Antibody variants against 7,8-dihydroneopterin aldolase

The target is 7,8-dihydroneopterin aldolase from Gammaproteobacteria: MFWSSSVATIFIEQLCVETLIGIHDWERKVPQALYFDIEAEADISAAAKSDSIDDALNYTAMAEAIEQFVYESKRLLLESLVQDLAAYLLKQFTAVQNLQITVRKPQAIAAADCAGIRVQVSRN

The starting antibody Fv, numbered sequentially along each chain, is: VH: EVQLVESGGGLVKPGGSLRLSCAASGFTISNYRMNWVRQAPGKGLEWVSSISQRRGFTYYPDSLKGRFTISRDSAKNSLYLQMNSLRADDTAVYYCARGPLSINKRTRGVLQYWGQGTLVTVSS VL: QPVLTQPPSVSGAPGQRITISCTGSSSNTRRQGHVHWYQQLPGTAPKLLIYGDNKRASGVPDRFSGSKSGTSASLAITGLQAEDEADYYCQSADLGIAGILTFGTGTKVTVL

Folding the sequences together gives this model.
């Protein structure tokens, strides 16, 4: 058994993806920008020991996976989008132990800078 | 080397149509937001149209909707602008412009590379 | 229908500092994106100069600088040179609604 010293946090800040999101009639027609912050805690033990790109968590691949998932999404609710995205990323990136996703939607509330959802999920 | 070369400009009568092309090299056109921007003689820059990376959402100012259509052909790595029902005030140099690779809040809307433009003259 | 207003012209002698303002008409300033600046030399295509309010594009001399406060952005040119005589445009995008790009009205810089 090892302490969590083999765990590193990989992060992506303010990844912008435009997609159809929301339940209002105009939202079904007009794409909106969503802004994602990702924090992924990963066991880096294999990559650290092997010094192999194949064992390393690839934040470029993760950003591309997020973009593709969100572009292809047909979800209406931000809550559904972010929950399903989290599950998808855990399946695709097996080194990730804990994942926090924050998504911000600037158009959600006129009187605020944005509204958003933050989820924390763990591998079970 | 990123390069954008516009073509298809020329003299056309009011009510006519014209199709502009922009040949892209040094990058894959579908991976970037592509834009048309025009400049009437002696006037400022005016956004004409955009097509988003990958999914290809198209955008137009309200004043041009219905008359202008942006499209791309990934096999030819080319961007197009179909202009119908042309008017004298559509006379301008039309520029093709590429968005940045990194799309985040800070770079949103940036037009990083520009072609040299093609002149469209609408006159009787 | 946002508007970015710039002075029509600004002039200065060689070596002086000049500034160009870019002010958003603002029924909703919360969604105004970062401001970008373009230089257009006579007879040429525009060139990206500043992005993200204050970041210089590759190859741009550090005598060009940008800033933003509230709804107003500014481009400063220090050590003004004859080759800086050009048209300058600010530009931004809506942070939420996709696709909307807005150029400023443009400023002609004259070097005396």
């Amino acid at each position: 058994m090892f302490w969590s010293s083999s765990v590193a946090t990989i992060f992506i800040e303010q990844l912008c993806v435009e997609t159809l999101i929301g339940i209002h009639d105009w939202e079904r027609k007009v794409p909106q920008a969503l802004y994602f912050d990702i924090e992924a805690e990963a066991d880096i033990s294999a990559a650290a020991k092997s010094d192999s790109i194949d064992d390393a968590l690839n934040y470029t691949a993760m950003a591309e996976a997020i973009e593709q998932f969100v572009y292809e999404s047909k979800r209406l609710l931000l809550e559904s989008l972010v929950q399903d995205l989290a599950a998808y990323l855990l399946k695709q990136f097996t080194a990730v132990q804990n994942l926090q996703i924050t998504v911000r939607k600037p158009q959600a509330i006129a009187a605020a800078d944005c509204a958003g959802i933050r989820v924390q999920v763990s591998r079970n | 080397e990123v390069q954008l070369v516009e073509s298809g400009g020329g003299l056309v009568k009011p009510g006519g149509s014209l199709r502009l092309s922009c040949a892209a090299s040094g990058f894959t056109i579908s991976n970037y937001r592509m834009n048309w921007v025009r400049q009437a003689p002696g006037k400022g820059l005016e956004w004409v149209s955009s097509i988003s990376q990958r999914r290809g959402f198209t955008y137009y100012p309200d004043s041009l909707k219905g008359r202008f259509t942006i499209s791309r052909d990934s096999a030819k790595n080319s961007l197009y602008l179909q202009m119908n029902s042309l008017r004298a005030d559509d006379t301008a140099v039309y520029y093709c412009a590429r968005g940045p690779l990194s799309i985040n809040k800070r770079t949103r809307g940036v037009l990083q590379y520009w072609g040299q433009g093609t002149l469209v003259t609408v006159s009787s | 229908q946002p508007v970015l207003t710039q002075p029509p012209s600004v002039s200065g002698a060689p070596g002086q500092r000049i500034t160009i303002s870019c002010t958003g008409s603002s029924s909703n300033t919360r969604r105004q994106g970062h401001v970008h600046w373009y230089q257009q030399l006579p007879g040429t295509a525009p060139k990206l100069l500043i992005y993200g309010d204050n970041k210089r594009a590759s190859g741009v001399p550090d005598r060009f600088s940008g800033s933003k406060s509230g709804t107003s952005a500014s481009l400063a040119i220090t050590g003004l040179q004859a080759e800086d005589e050009a048209d300058y445009y600010c530009q931004s995008a809506d942070l939420g609604i996709a696709g909307i790009l807005t150029f400023g009205t443009g400023t002609k810089v004259t070097v005396l």

All interfaces here are modelled, and their effects on binding are computed rather than measured.

1. What happens with heavy-chain R108V, in CDR-H3, where Arg108 forms a salt bridge with target Glu18? The swap is expected to enhance affinity greatly, and this variant becomes the incumbent, the design that later swaps build on. Val108 rests against target Cys16, while light-chain Ala98 loses its contacts with target Pro31. A compact nonpolar group probably suits this spot better than a long, charged one.

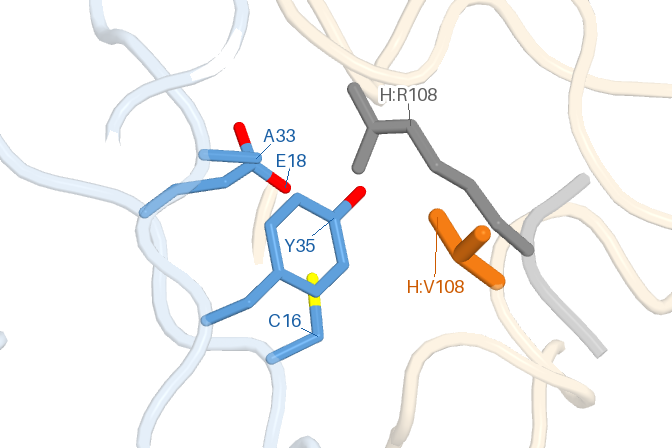
Heavy-chain R108V, with the old side chain gray, the new one orange, and target Cys16, Glu18, Ala33 and Tyr35 blue. The close-ups each come from a single predicted structure, whose polar contacts are dashed; a bond that most other predictions lack is treated as absent in the text.

2. How does heavy-chain R33Y/K105R fare with light-chain A98G? Arg33 pairs with target Glu18, which Ala98 also touches, and Lys105 lies against target Gln14 and Tyr35. The set is computed to be strongly unfavorable and is dropped. Tyr33 and the Gly98 backbone hydrogen-bond to Glu18, and Arg105 keeps the lysine's contacts. Tyrosine's bulk or glycine's flexibility may be costly, but the contacts do not explain the loss.

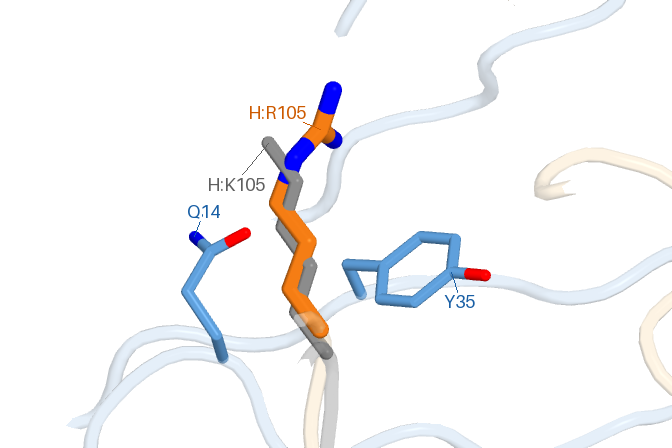
Heavy-chain K105R beside target Gln14 and Tyr35.

3. What about heavy-chain Q53K/I103V/N104T? Gln53 in CDR-H2 hydrogen-bonds to target Tyr71; in CDR-H3, Ile103 pairs backbones with target Cys16, and Asn104 only grazes that strand. Affinity is expected to be enhanced, making this the incumbent. Lys53 forms a salt bridge with target Glu67 and bonds to Tyr71 through its backbone, Val103 keeps the pairing, and Thr104 meets target Gln14. The charge pair and added packing may both contribute.

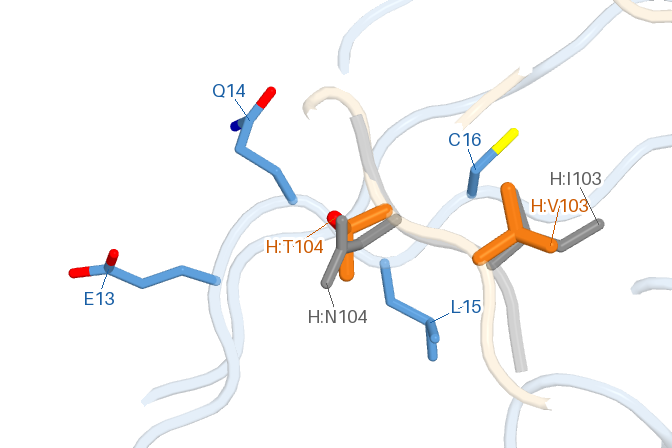
Heavy-chain I103V/N104T along target Glu13 to Cys16.

4. With Lys53 paired to target Glu67, Arg55 bonded to the backbone of target Tyr71, and Thr104 against target Gln14, what does heavy-chain K53E/R55Q/T104I do? It is expected to reduce affinity, so the incumbent stays. Glu53 loses the salt bridge and sits near target Glu18, Gln55 touches Tyr71 without the bond, and Ile104 still meets Gln14. Repulsion between the glutamates is one plausible cause.

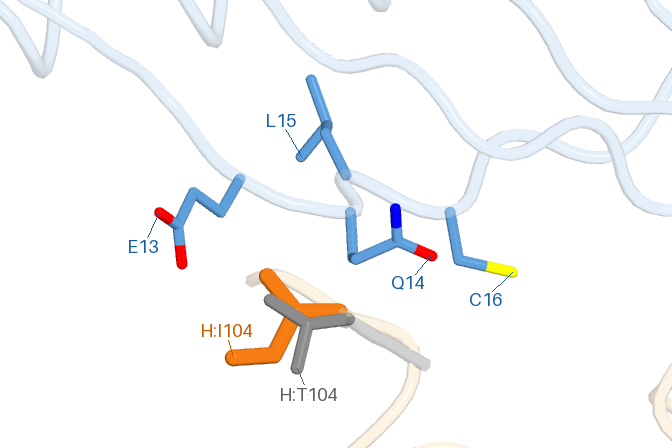
Heavy-chain T104I along target Glu13 to Cys16.

5. What follows from heavy-chain Y59V with light-chain R30Y? Tyr59 hydrogen-bonds to target Glu18 and touches Pro31, while Arg30 in CDR-L1 engages target Ala111 and Asp113. The step is computed to be neutral and is not kept. Neither new residue holds a steady contact, though light-chain Leu95 gains packing against target Tyr35. The lost bonds may be worth little, or that gain may offset them.

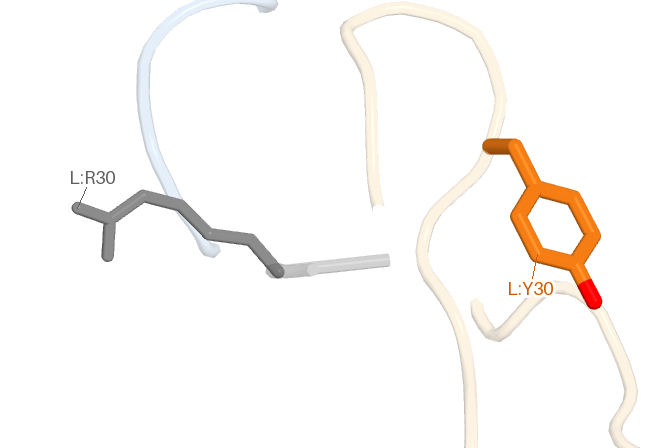
Light-chain R30Y, with the old binder laid onto the new pose.

6. And heavy-chain R54M/G56V, where Arg54 hydrogen-bonds to target Gln68 and leans on Tyr71, while Gly56 has no lasting contact? Predicted affinity hardly moves, and the incumbent remains. Met54 merely brushes those target residues and Val56 finds no partner, suggesting that this arginine contributes little.

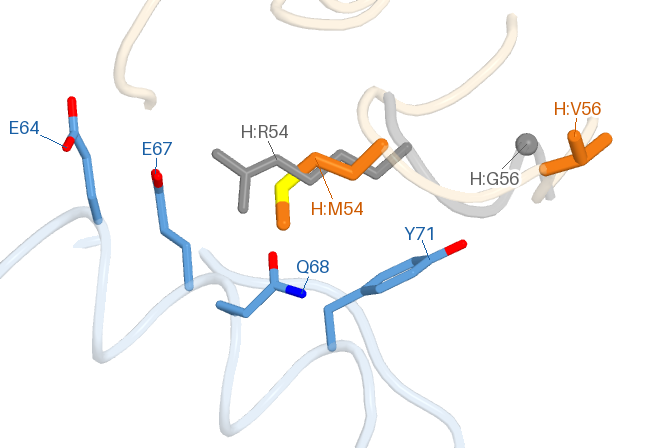
Heavy-chain R54M/G56V near target Glu64, Glu67, Gln68 and Tyr71.

7. Val103 touches target Cys16 and shares a backbone hydrogen bond with it, so what does the reversal, heavy-chain V103I, do alone? It is computed to be neutral, and valine stays. Isoleucine makes the same contacts, although heavy-chain Phe57 loses target Leu20. The gain in step 3 therefore probably comes from its other swaps.

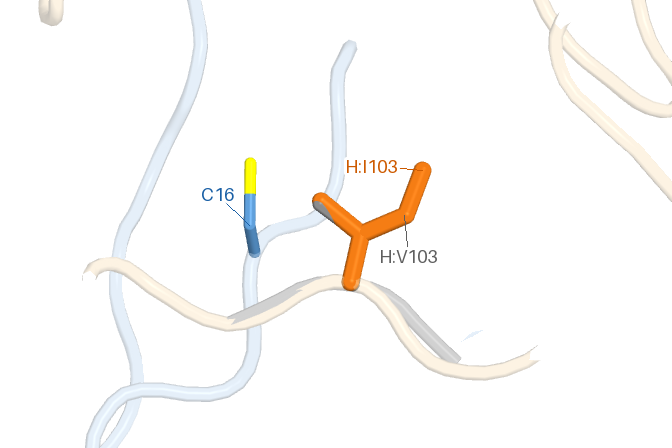
Heavy-chain V103I beside target Cys16.

8. What should we expect of heavy-chain R54M/Y59V/T104K, whose old residues touch target Gln68 and Tyr71, Glu18 and Pro31, and Gln14, respectively? The combination is expected to reduce affinity sharply and is discarded. No reliable pose emerges, so its contacts cannot be read. Because the first two swaps appear in neutral steps, suspicion falls on Lys104 or on several losses adding up.

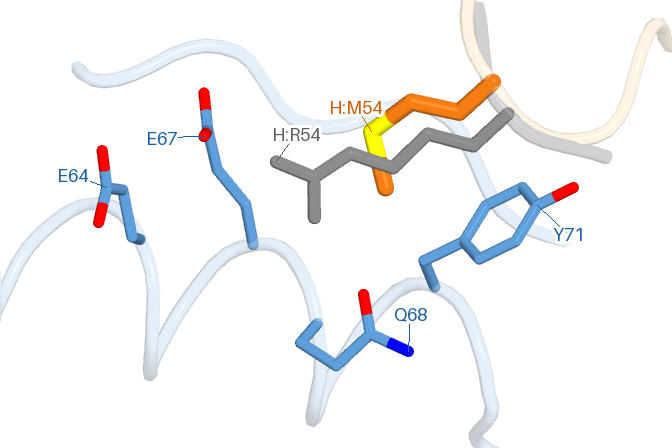
Heavy-chain R54M with target Glu64, Glu67, Gln68 and Tyr71.

9. Where does heavy-chain R33N/S102F lead, given that Arg33 in CDR-H1 pairs with target Glu18 and Ser102 in CDR-H3 has no stable partner? It is computed to be favorable and becomes the incumbent. Asn33 scarcely reaches Glu18, but Phe102 settles against target Leu15 and the helical Thr60, Ala63, Glu64 and Glu67. Heavy-chain Phe57 also gains target Glu18 and Thr19. Burying a ring between strand and helix likely helps, though neither swap is tested alone.

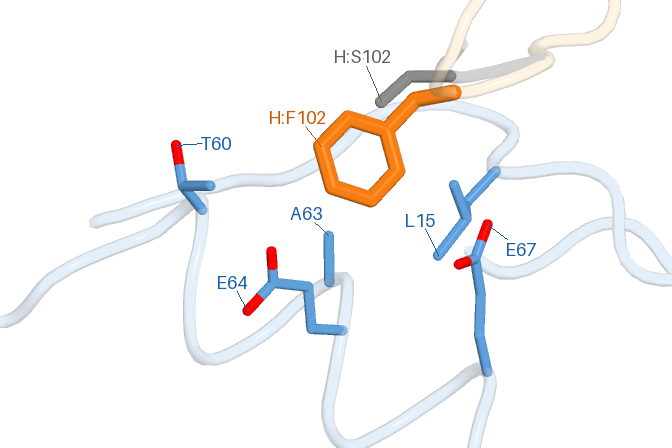
Heavy-chain S102F among target Leu15, Thr60, Ala63, Glu64 and Glu67.

10. What comes of heavy-chain F57H with light-chain R30E? Phe57 covers target Glu18, Thr19, Leu20 and Pro31; Arg30 lies along target Ala111 to Asp113, forming a salt bridge with the aspartate. The pair is expected to reduce affinity and is set aside. His57 retains only Pro31, Glu30 has no steady contact, and light-chain Ile97 loses target Gln107. Thinner packing, or an acid facing an acidic loop, could be responsible.

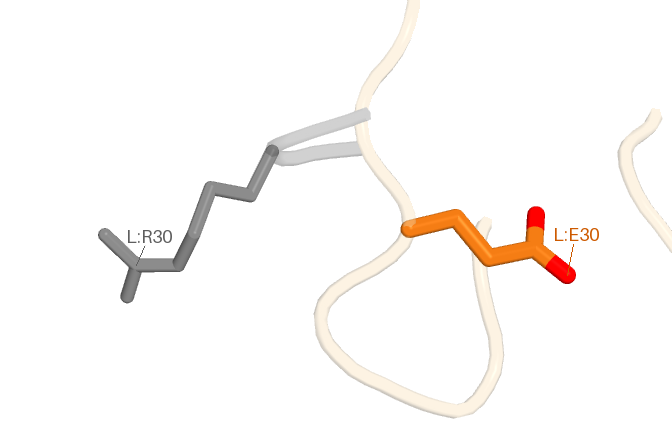
Light-chain R30E, with the old binder superimposed on the new pose.

11. How about heavy-chain R54P with light-chain G99R, where Arg54 rests on target Tyr71 and Gly99 skims target Glu18? Little change in affinity is expected, and neither swap is kept. Pro54 still meets Tyr71 and Arg99 forms a salt bridge with Glu18, but heavy-chain Arg55 and Phe57 lose some packing. Gains and losses may cancel.

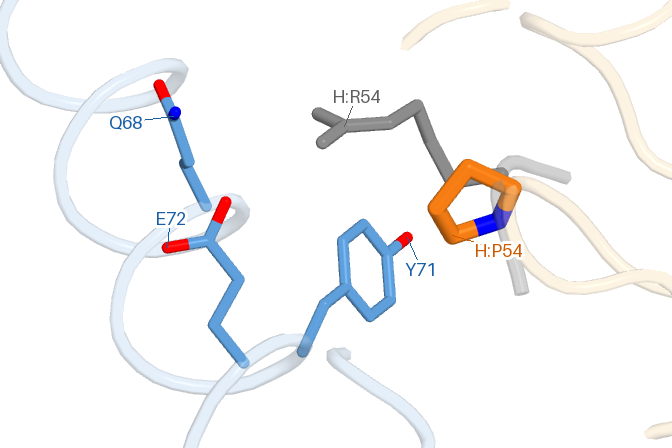
Heavy-chain R54P near target Gln68, Tyr71 and Glu72.

12. What does heavy-chain F102S/K105P do, when Phe102 spans the target's strand and helix and Lys105 pairs backbones with target Gln14? It is computed to be highly unfavorable, leaving the incumbent in place. Ser102 loses the ring's contacts. Pro105 still touches target Gln14 and Tyr35 but loses the backbone bond, as fits a residue with no amide hydrogen. Both losses probably matter, despite a new salt bridge from heavy-chain Arg54 to target Glu67.

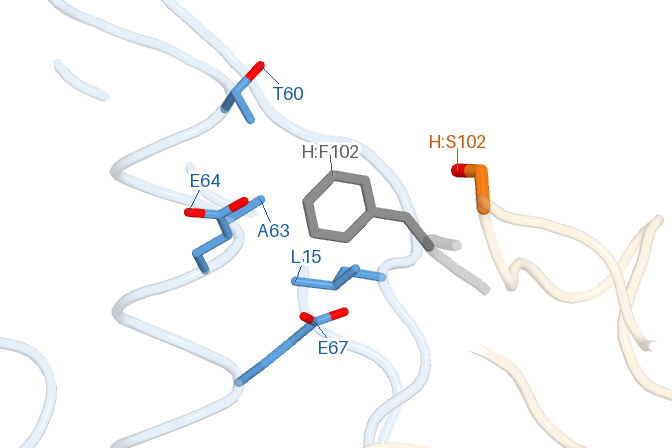
Heavy-chain F102S among target Leu15, Thr60, Ala63, Glu64 and Glu67.

13. In CDR-L3, what is the effect of light-chain L95T/I97L? The Leu95 backbone hydrogen-bonds to target Tyr35, and Ile97 touches target Val30 and Gln107. The computed result is about level, so the incumbent stands. Thr95 keeps the bond, Leu97 keeps only Gln107, and light-chain Arg30 lets go of target Ala111 and Ala112. Those lost contacts appear to carry little weight.

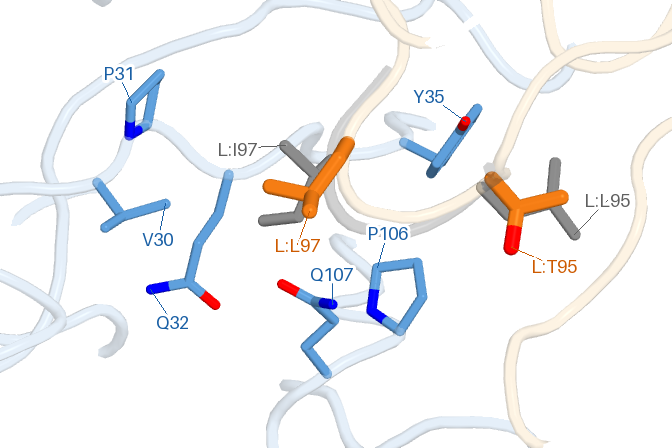
Light-chain L95T/I97L near target Val30, Tyr35 and Gln107.

14. What if heavy-chain K53R joins light-chain R31L? Lys53 pairs with target Glu67, while Arg31 hydrogen-bonds to target Gln107 and the Pro106 backbone. This step is computed to be unfavorable and is dropped. Arg53 preserves the salt bridge, but Leu31 only rests against Pro106. Light-chain Arg30 trades its bonds with target Ala111 and Asp113 for ones with Pro106 and Ala110. Losing Arg31's hydrogen bonds seems the likelier cause, though it is not isolated.

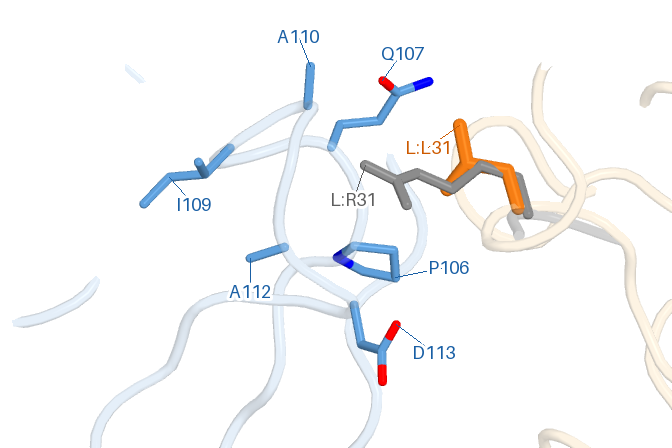
Light-chain R31L beside target Pro106, Gln107, Ala110 and Asp113.

15. How do heavy-chain R55M and light-chain L95V fare, with Arg55 bonded to the backbone of target Tyr71 and Leu95 bonded through its own backbone to target Tyr35? Affinity is expected to stay much the same, and the incumbent is retained. Met55 keeps the packing on Tyr71 without the bond, which seems dispensable. Val95 keeps its bond, presumably because that needs no particular side chain.

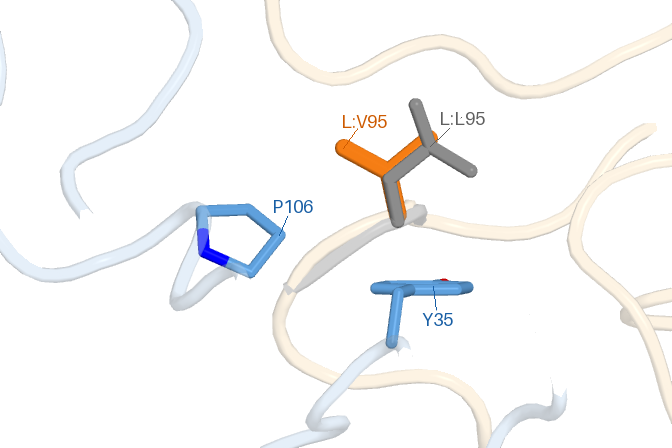
Light-chain L95V near target Tyr35 and Pro106.

16. What of heavy-chain S52G/F102V/T104D? Ser52 grazes target Glu18, Phe102 lies between target Leu15 and the helix, and Thr104 now only skims target Glu13 to Cys16. The swaps are expected to reduce affinity and are not carried forward. Gly52 has no steady contact, Val102 hardly reaches Leu15, and Asp104 remains peripheral. The missing ring is a likely cause, though an acid near Glu13 may add to it.

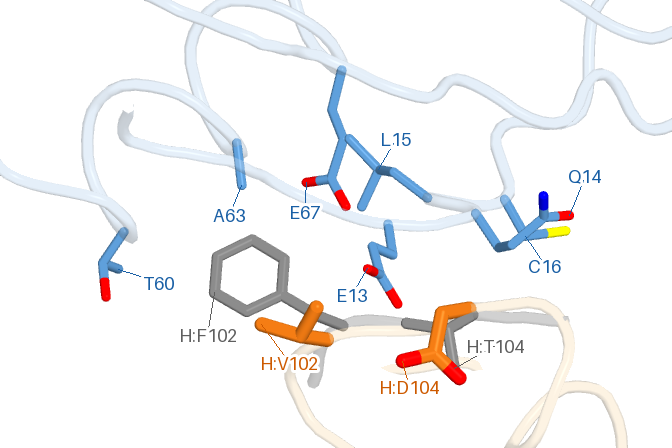
Heavy-chain F102V/T104D with target Glu13 to Cys16, Thr60, Ala63 and Glu67.

17. What does heavy-chain K105R do alone, where Lys105 pairs backbones with target Gln14 and packs against it and Tyr35? It is computed to be neutral, so lysine stays. Arginine reproduces these contacts, suggesting that the loss in step 2 arises from the other swaps.

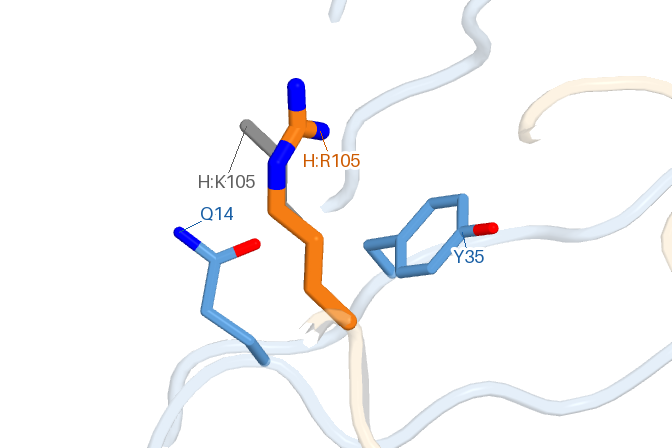
Heavy-chain K105R against target Gln14 and Tyr35.

The best design overall is the incumbent from step 9, which carries heavy-chain R33N/Q53K/S102F/I103V/N104T/R108V and is expected to have greatly enhanced affinity over the start: VH: EVQLVESGGGLVKPGGSLRLSCAASGFTISNYNMNWVRQAPGKGLEWVSSISKRRGFTYYPDSLKGRFTISRDSAKNSLYLQMNSLRADDTAVYYCARGPLFVTKRTVGVLQYWGQGTLVTVSS VL: QPVLTQPPSVSGAPGQRITISCTGSSSNTRRQGHVHWYQQLPGTAPKLLIYGDNKRASGVPDRFSGSKSGTSASLAITGLQAEDEADYYCQSADLGIAGILTFGTGTKVTVL

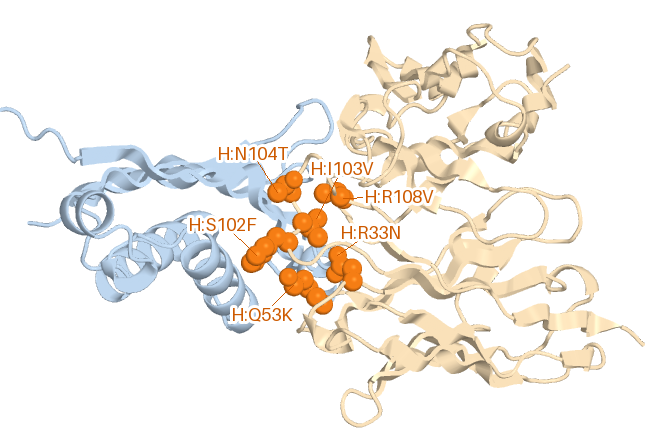
The final complex, with the target pale blue, the binder pale orange, and side chains that differ from the start as orange spheres.

What, then, does this target want? The predictions favor a CDR-H3 whose backbone pairs with target Gln14 and Cys16. On the heavy chain, they favor a compact nonpolar residue at 108 and, judging from combined swaps, an aromatic ring at 102 between target Leu15 and the helix. Valine or isoleucine serves at 103, and lysine or arginine at 105. More tentatively, they favor a positive charge at heavy-chain 53 facing target Glu67, phenylalanine at heavy-chain 57, and arginine at light-chain 31 to bond with target Pro106 and Gln107.

Heavy-chain 54 and light-chain 95 appear tolerant, and a salt bridge to target Glu18 seems unnecessary. With the same caution about combined swaps, the predictions argue against shrinking heavy-chain 102, placing proline at heavy-chain 105, charging heavy-chain 104, or putting acids at heavy-chain 53 or light-chain 30, near the target's own carboxylates.